Client: The only cysteine in my target, a DUF4363 family protein from Bacillota, sits on a helix rich in acidic residues. I have a nanobody designed against that surface.

Target: MKKELIAGTLLILLLAASYYNVYWLDRFVGELEDEVILSRACMEAGQFTDAEASLRRAIDRWIAADGYTHIFIRHSEIDSATDAFYDLLSDVKARDTESAVGSTEKVMAHLQGLVGMERPTLGSIF

Starting nanobody: DVQLVESGGGLVQPGGSLRLSCAASESIYGIRMIAWYRQGPGEQRELVAVIIRRGYTWYADSVKGRFTISRDNAKNMVYLLMSNLRPEDTAVYYCNRDPGGPWGQGTQVTVSS

Predicted complex (target, then binder):
Amino acid sequence: MKKELIAGTLLILLLAASYYNVYWLDRFVGELEDEVILSRACMEAGQFTDAEASLRRAIDRWIAADGYTHIFIRHSEIDSATDAFYDLLSDVKARDTESAVGSTEKVMAHLQGLVGMERPTLGSIF
Amino acid sequence: DVQLVESGGGLVQPGGSLRLSCAASESIYGIRMIAWYRQGPGEQRELVAVIIRRGYTWYADSVKGRFTISRDNAKNMVYLLMSNLRPEDTAVYYCNRDPGGPWGQGTQVTVSS
């Protein structure tokens, strides 16, 4: 039995798991972004009930994934994204389209930052 | 900026079908959302259908089940297939990525006997 074969198999499994995590997170974040973008479009078209419904679907999915996201994402970043979601929900419920556009950009930035955490932060090397 | 140009409008009888086209001046691959809007005579512009980059679609209740939005990233085109058209669907139809503007000329759809 070769120890190198066992170690090589474990490395491959770790790489596969890491790849799956990046794939899952990207898909999950993309689905949230879709609902948030739809919510903004509905707000700007004056369709406030549809806007709230779309945003609440995004929030519900975010909260429902809490157990899985805590495995890969720092607690403080989860709290920040959650806060941004509820700030946006407040703007949507107030029917404040102008504020909602800005709050949407904040939510989108937090979501995109979550995907970026799976990559090295060594851009400053150059 | 990407420019979006609407086409394919015309006169159609009730119950008929029409396919609108939205041609982009640049690749639409990176555009998160493209939507169809319509504005009837003396009415405000309303959101009709949305397609998101990942293929998610949304439809206003007034057109759900009758209209289908689709996109072809290779051709830089977004389509709105309108079926079972009614006189109340008569409007100028616009495609856009940003409801704040700018808006194109639109394409007139008239449903009349």

Consultant: All structures and binding effects here are computed estimates, and only experiments could confirm them. Numbering runs sequentially along each chain, without an antibody scheme. Each mutant is made from, and compared with, the working design, meaning the best nanobody so far.

Client: How does Y56E compare with the starting design?

Consultant: Its predicted affinity is a close match. In CDR2, Y56 rests against target L38, whereas glutamate loses that contact and brings a negative charge near target D34. The contacts don't explain why this costs so little. Y56 stays.

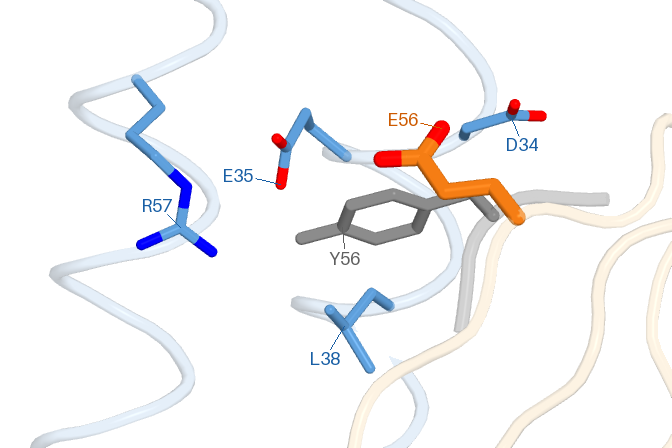
Y56E near target D34, E35 and L38, with the old side chain gray, the new one orange and target residues blue. Here and below, any dashes link polar atoms that lie close in one sampled model; the text follows the consensus of the predictions, so the two can differ.

Client: Will the target be bound less tightly after M33I+P99N?

Consultant: Yes, less tightly by prediction. M33 in CDR1 lies against target I37 and A41, and P99 in CDR3 against target E44. The mutant has no reliable pose, so its contacts are unknown and neither mutation can be singled out.

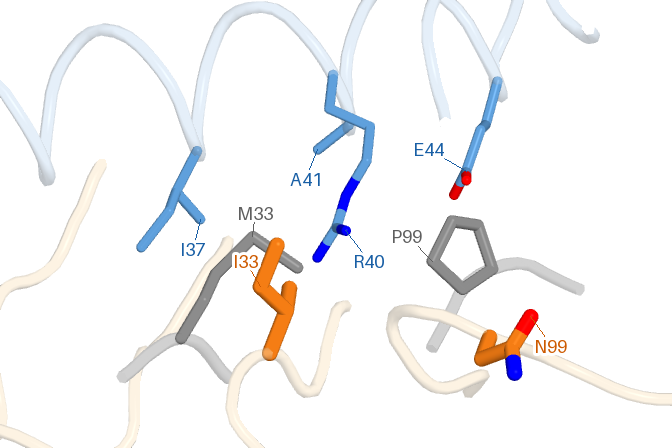
M33I+P99N with target I37, R40, A41 and E44.

Client: Is R32Y+Y56F predicted to bind more strongly?

Consultant: No, it appears comparable. At CDR1 position 32, tyrosine keeps arginine's contact with target I37, gives up M108 and hydrogen-bonds to D34. F56 touches target D34 and E35 as well as L38. Neither is adopted.

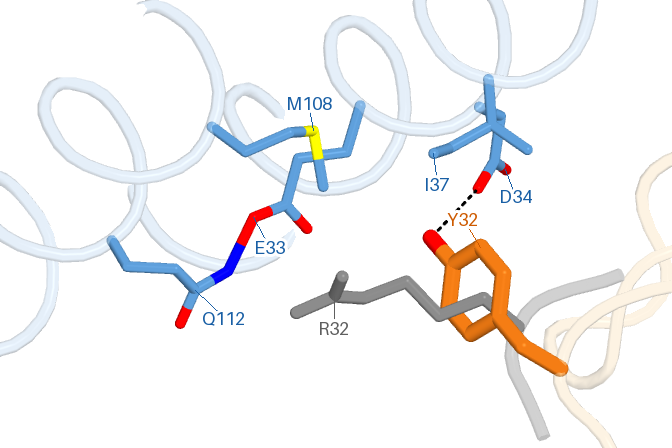
R32Y with target D34, I37 and M108.

Client: What is the expected outcome of Y56T+G100N?

Consultant: Binding is likely improved, and this becomes the working design. T56 only grazes target L38, and N100 brushes target E44, where glycine had no steady contact. Elsewhere, binder R54 settles against target D34 and binder W58 hydrogen-bonds to target D50. The gain may come from those neighbors.

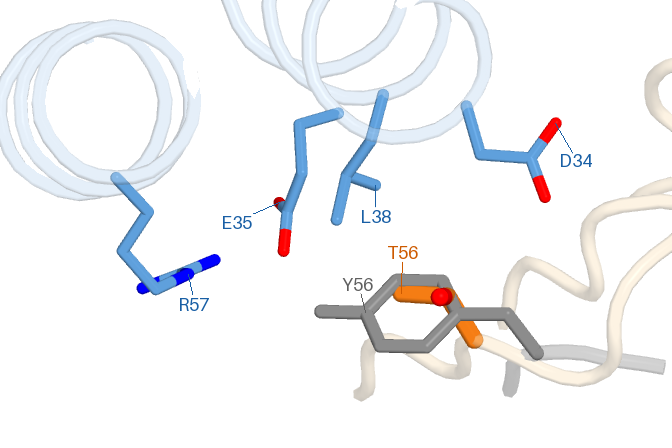
Y56T with target D34, E35 and L38.

Client: How does R53G+W58Q compare with the working design?

Consultant: It falls far short in predicted affinity, with no trustworthy pose. Binder R53 has no steady contact, but W58 spans target L38, C42, Q47 and D50. Losing that broad ring is a plausible cause, though glycine could also loosen CDR2.

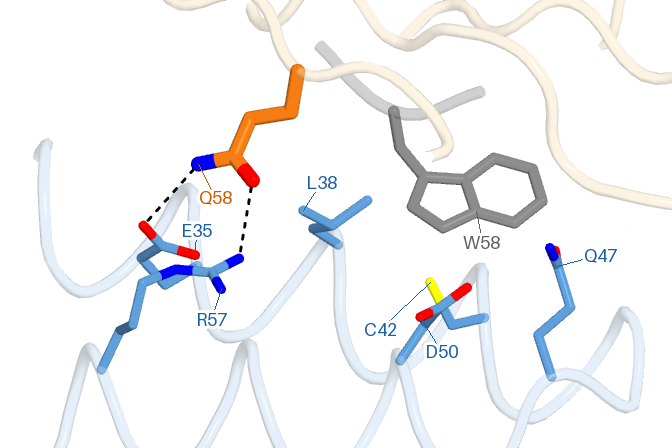
W58Q with target L38, C42, Q47 and D50.

Client: Does R54Y+T57I weaken binding?

Consultant: No, the modelled binding is tighter, so both carry forward. Y54 gives up arginine's salt bridge to target D26 but still lies against target G30 and D34. The backbones of binder residues 54, 55 and 56 now hydrogen-bond to D34, and binder R32 switches its salt bridge from target E33 to E105. Position 57 makes no steady contact either way, although an indirect contribution remains possible.

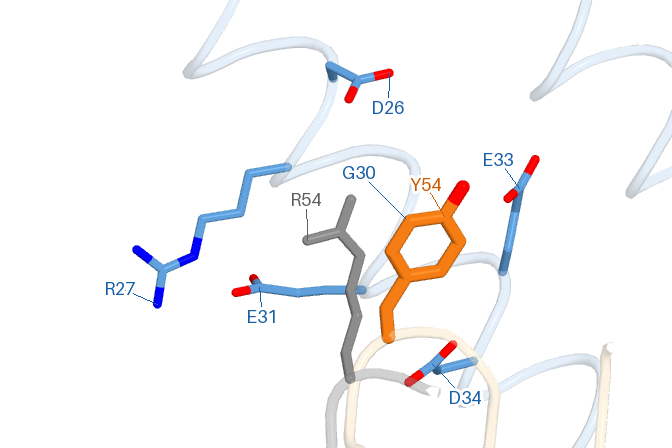
R54Y with target D26, G30 and D34.

Client: Should R53T+T56D bind more strongly?

Consultant: No, it appears to bind far more weakly. Position 53 just skims target D34 before and after. T56 hydrogen-bonds to D34 through both backbone and side chain, while aspartate loses those bonds and sits near target E35. The pose shifts, breaking the bond from binder G55 to D34 and the bridge from binder R32 to target E105. Repulsion may contribute, though glutamate at 56 was tolerated before this network formed.

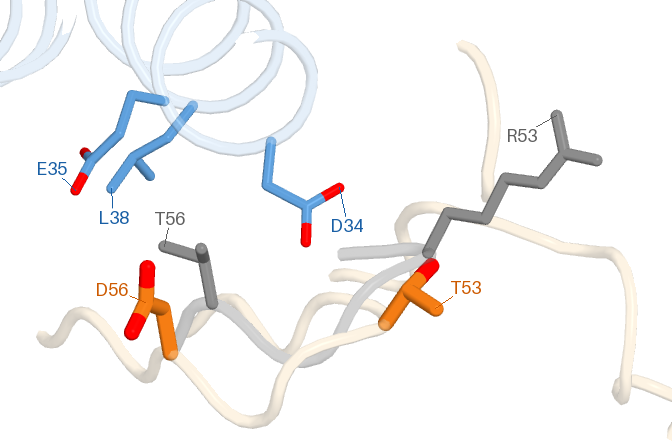
R53T+T56D with target D34, E35 and L38.

Client: What do you expect from I52A?

Consultant: Likely improved binding, making this the working design. I52 in CDR2 touches target D34, I37 and L38, and alanine keeps only D34. However, the backbone of binder R53 gains a hydrogen bond to D34, and binder R32 contacts target M108. The smaller side chain may let the loop seat better.

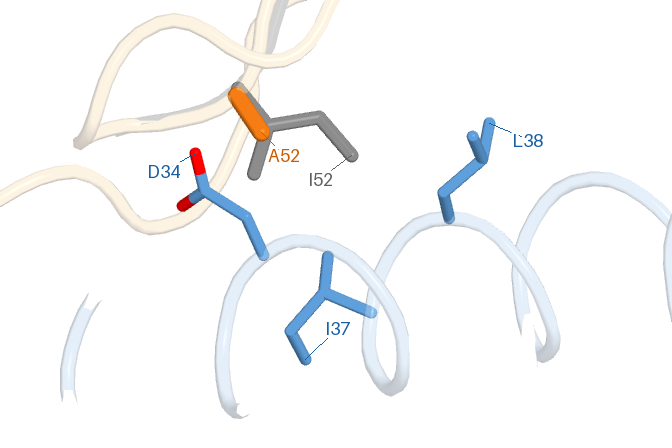
I52A with target D34, I37 and L38.

Client: Where does N100H stand against the working design?

Consultant: The two are closely matched in predicted affinity. N100 by now hydrogen-bonds to target E44, which histidine hardly reaches, so that bond seems dispensable. N100 stays.

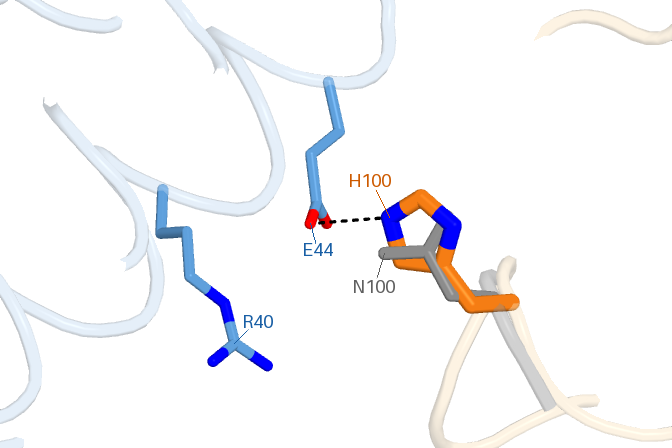
N100H with target R40 and E44.

Client: Will A52V+Y54R loosen the nanobody's hold?

Consultant: Yes, the computed binding is weaker. Valine adds a contact with target I37, and arginine keeps tyrosine's contacts with target G30 and D34. But binder R53 loses its backbone bond to D34, suggesting that one or both mutations disturb the loop's fit.

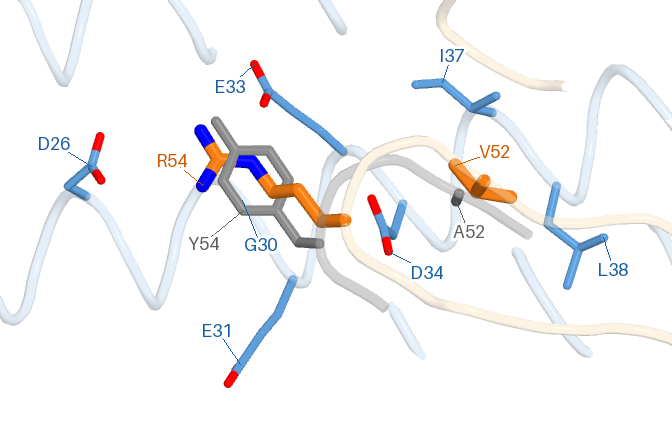
A52V+Y54R with target G30, D34 and I37.

Client: Is W58F+D98N predicted to bind more strongly?

Consultant: No, more weakly. Phenylalanine still covers target L38, C42 and Q47 and adds A41 and A45, but it cannot donate tryptophan's hydrogen bond to D50. The pose moves, and binder R32 loses target I37 and E105. CDR3 position 98 has no steady contact in either form, so suspicion falls mainly on W58F.

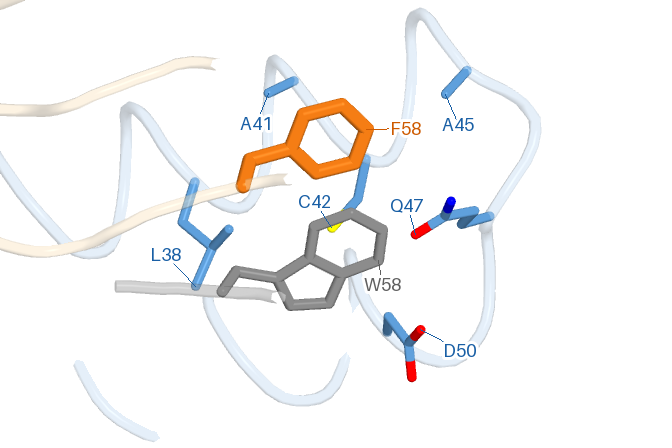
W58F with target L38, A41, C42 and D50.

Client: What is the expected result of T56S+W58K?

Consultant: Binding is likely impaired. Serine preserves threonine's hydrogen bonds to target D34 and also touches L38. Lysine forms a salt bridge with target D50 but loses tryptophan's contacts with L38 and Q47, while binder D61 comes close to the like charge of D50. A charge pair seems a poor substitute for the ring.

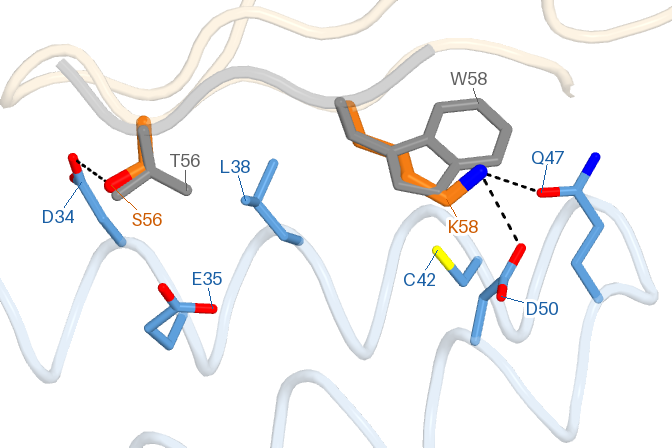
T56S+W58K with target D34, L38, C42 and D50.

Client: How does I34V compare?

Consultant: It closely matches the working design in modelled affinity. Neither side chain at this CDR1 position holds a contact with the target, so the binder keeps I34.

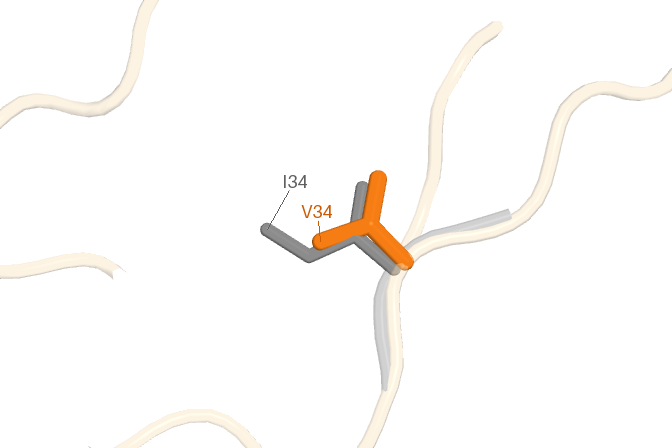
I34V, with no target residue close enough to draw.

Client: Is the target held less tightly after R32P+T56P?

Consultant: Yes, far less tightly in the prediction. P32 only brushes target D34 and I37, forfeiting arginine's contact with M108 and salt bridge to E105. P56 touches target D34 and E35, but proline has neither a backbone NH nor a hydroxyl to donate. Binder G55 also loses its bond to D34, and binder P99 leaves target E44. New salt bridges from binder R53 to target E33 and D34 apparently cannot compensate.

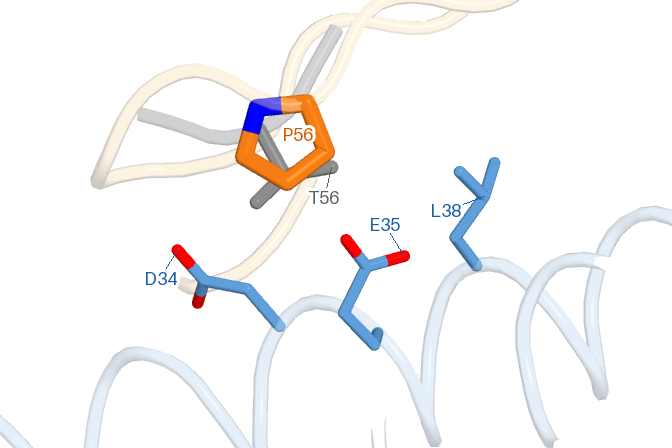
T56P with target D34, E35 and L38.

Client: Would I31L+I34V bind more strongly?

Consultant: No, predicted binding is comparable. Both are conservative CDR1 swaps without steady target contacts before or after, and neither is kept.

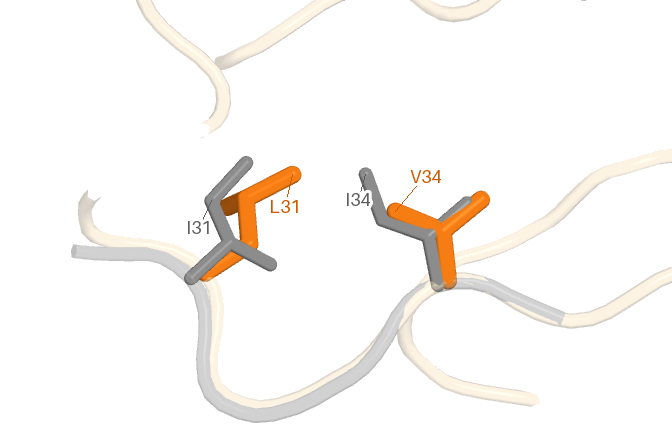
I31L+I34V, with no target residue within drawing range.

Client: And the expected outcome of G30N+I31L?

Consultant: Likely comparable binding, so the working design stands. Neither CDR1 position engages the target in either form. Binder P99 loses target E44 and binder D61 nears target D50, with little apparent effect.

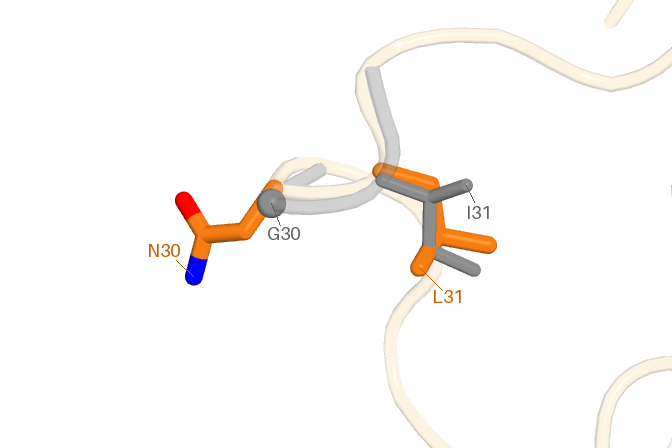
G30N+I31L, with no target residue near enough to show.

Client: How does G30N+I34V measure up?

Consultant: Its computed affinity is much the same. Again, neither the old nor the new residues contact the target steadily, and neither mutation is adopted.

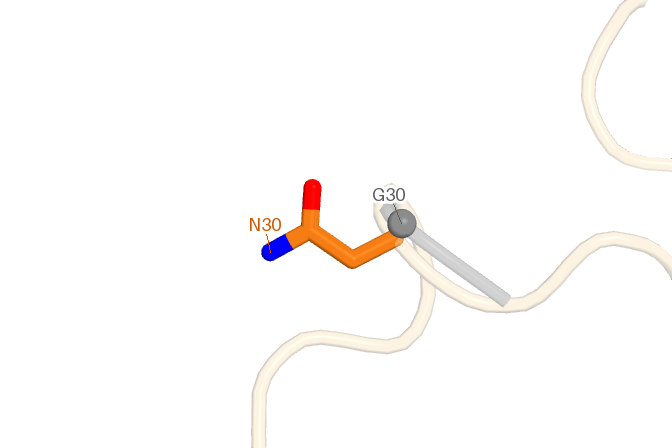
G30N, with no target residue close enough to appear.

Client: Will A52L+W58Y bind less tightly?

Consultant: No, about equally tightly by prediction. Leucine reaches target I37 and L38 as well as D34, so a larger residue can fit at 52. Tyrosine loses target Q47 but retains L38, C42 and the hydrogen bond to D50. Binder Y54 gains target R27 and E31, while binder R32 loses target E105 and M108. These shifts may offset one another, and the working design is unchanged.

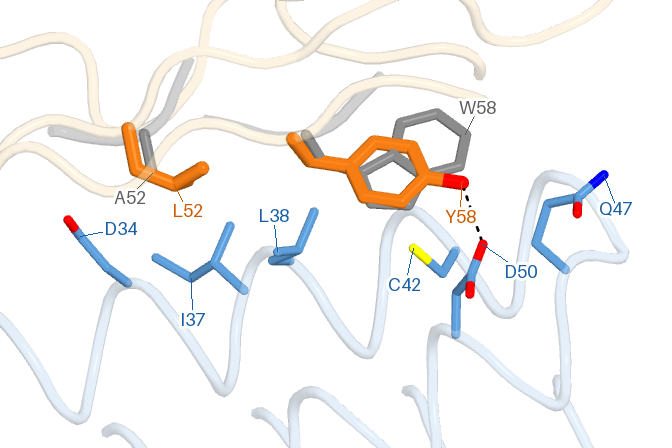
A52L+W58Y with target I37, L38, C42 and D50.

Client: Which design is best overall?

Consultant: The one carrying I52A+R54Y+Y56T+T57I+G100N. It is predicted to bind far better than the start, with a confidently modelled interface.

Final nanobody: DVQLVESGGGLVQPGGSLRLSCAASESIYGIRMIAWYRQGPGEQRELVAVIARYGTIWYADSVKGRFTISRDNAKNMVYLLMSNLRPEDTAVYYCNRDPNGPWGQGTQVTVSS

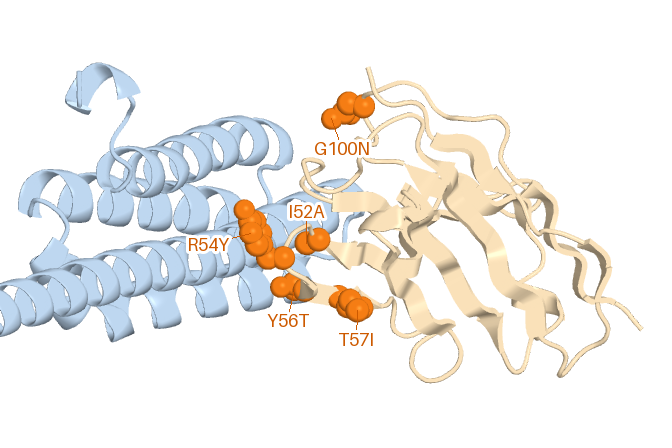
The whole final complex, with the target pale blue, the binder pale orange and side chains that differ from the start as orange spheres.

Client: What does this target want from a binder?

Consultant: The predictions favor a CDR2 that surrounds target D34 with backbone hydrogen bonds from residues 53 to 56. That goes with a small hydroxyl side chain at 56, tyrosine at 54 and alanine at 52, although leucine at 52 is tolerated alongside Y58. At 58 they favor an aromatic hydrogen-bond donor that covers target L38 and C42 and bonds to D50.

In CDR1, binder R32 reaches target I37, M108 and E105, while M33 supplies a nonpolar side chain against target I37 and A41. Binder V50 and framework L47 add hydrophobic contacts with target L38 and A45 respectively, and P99 rests on target E44. Binder positions 30, 31, 34 and 100 tolerate the swaps tried.

The predictions argue against aspartate or proline at 56, proline at 32, and glutamine, lysine or phenylalanine at 58. Each of those comes from a double mutant, so its individual cost is an inference.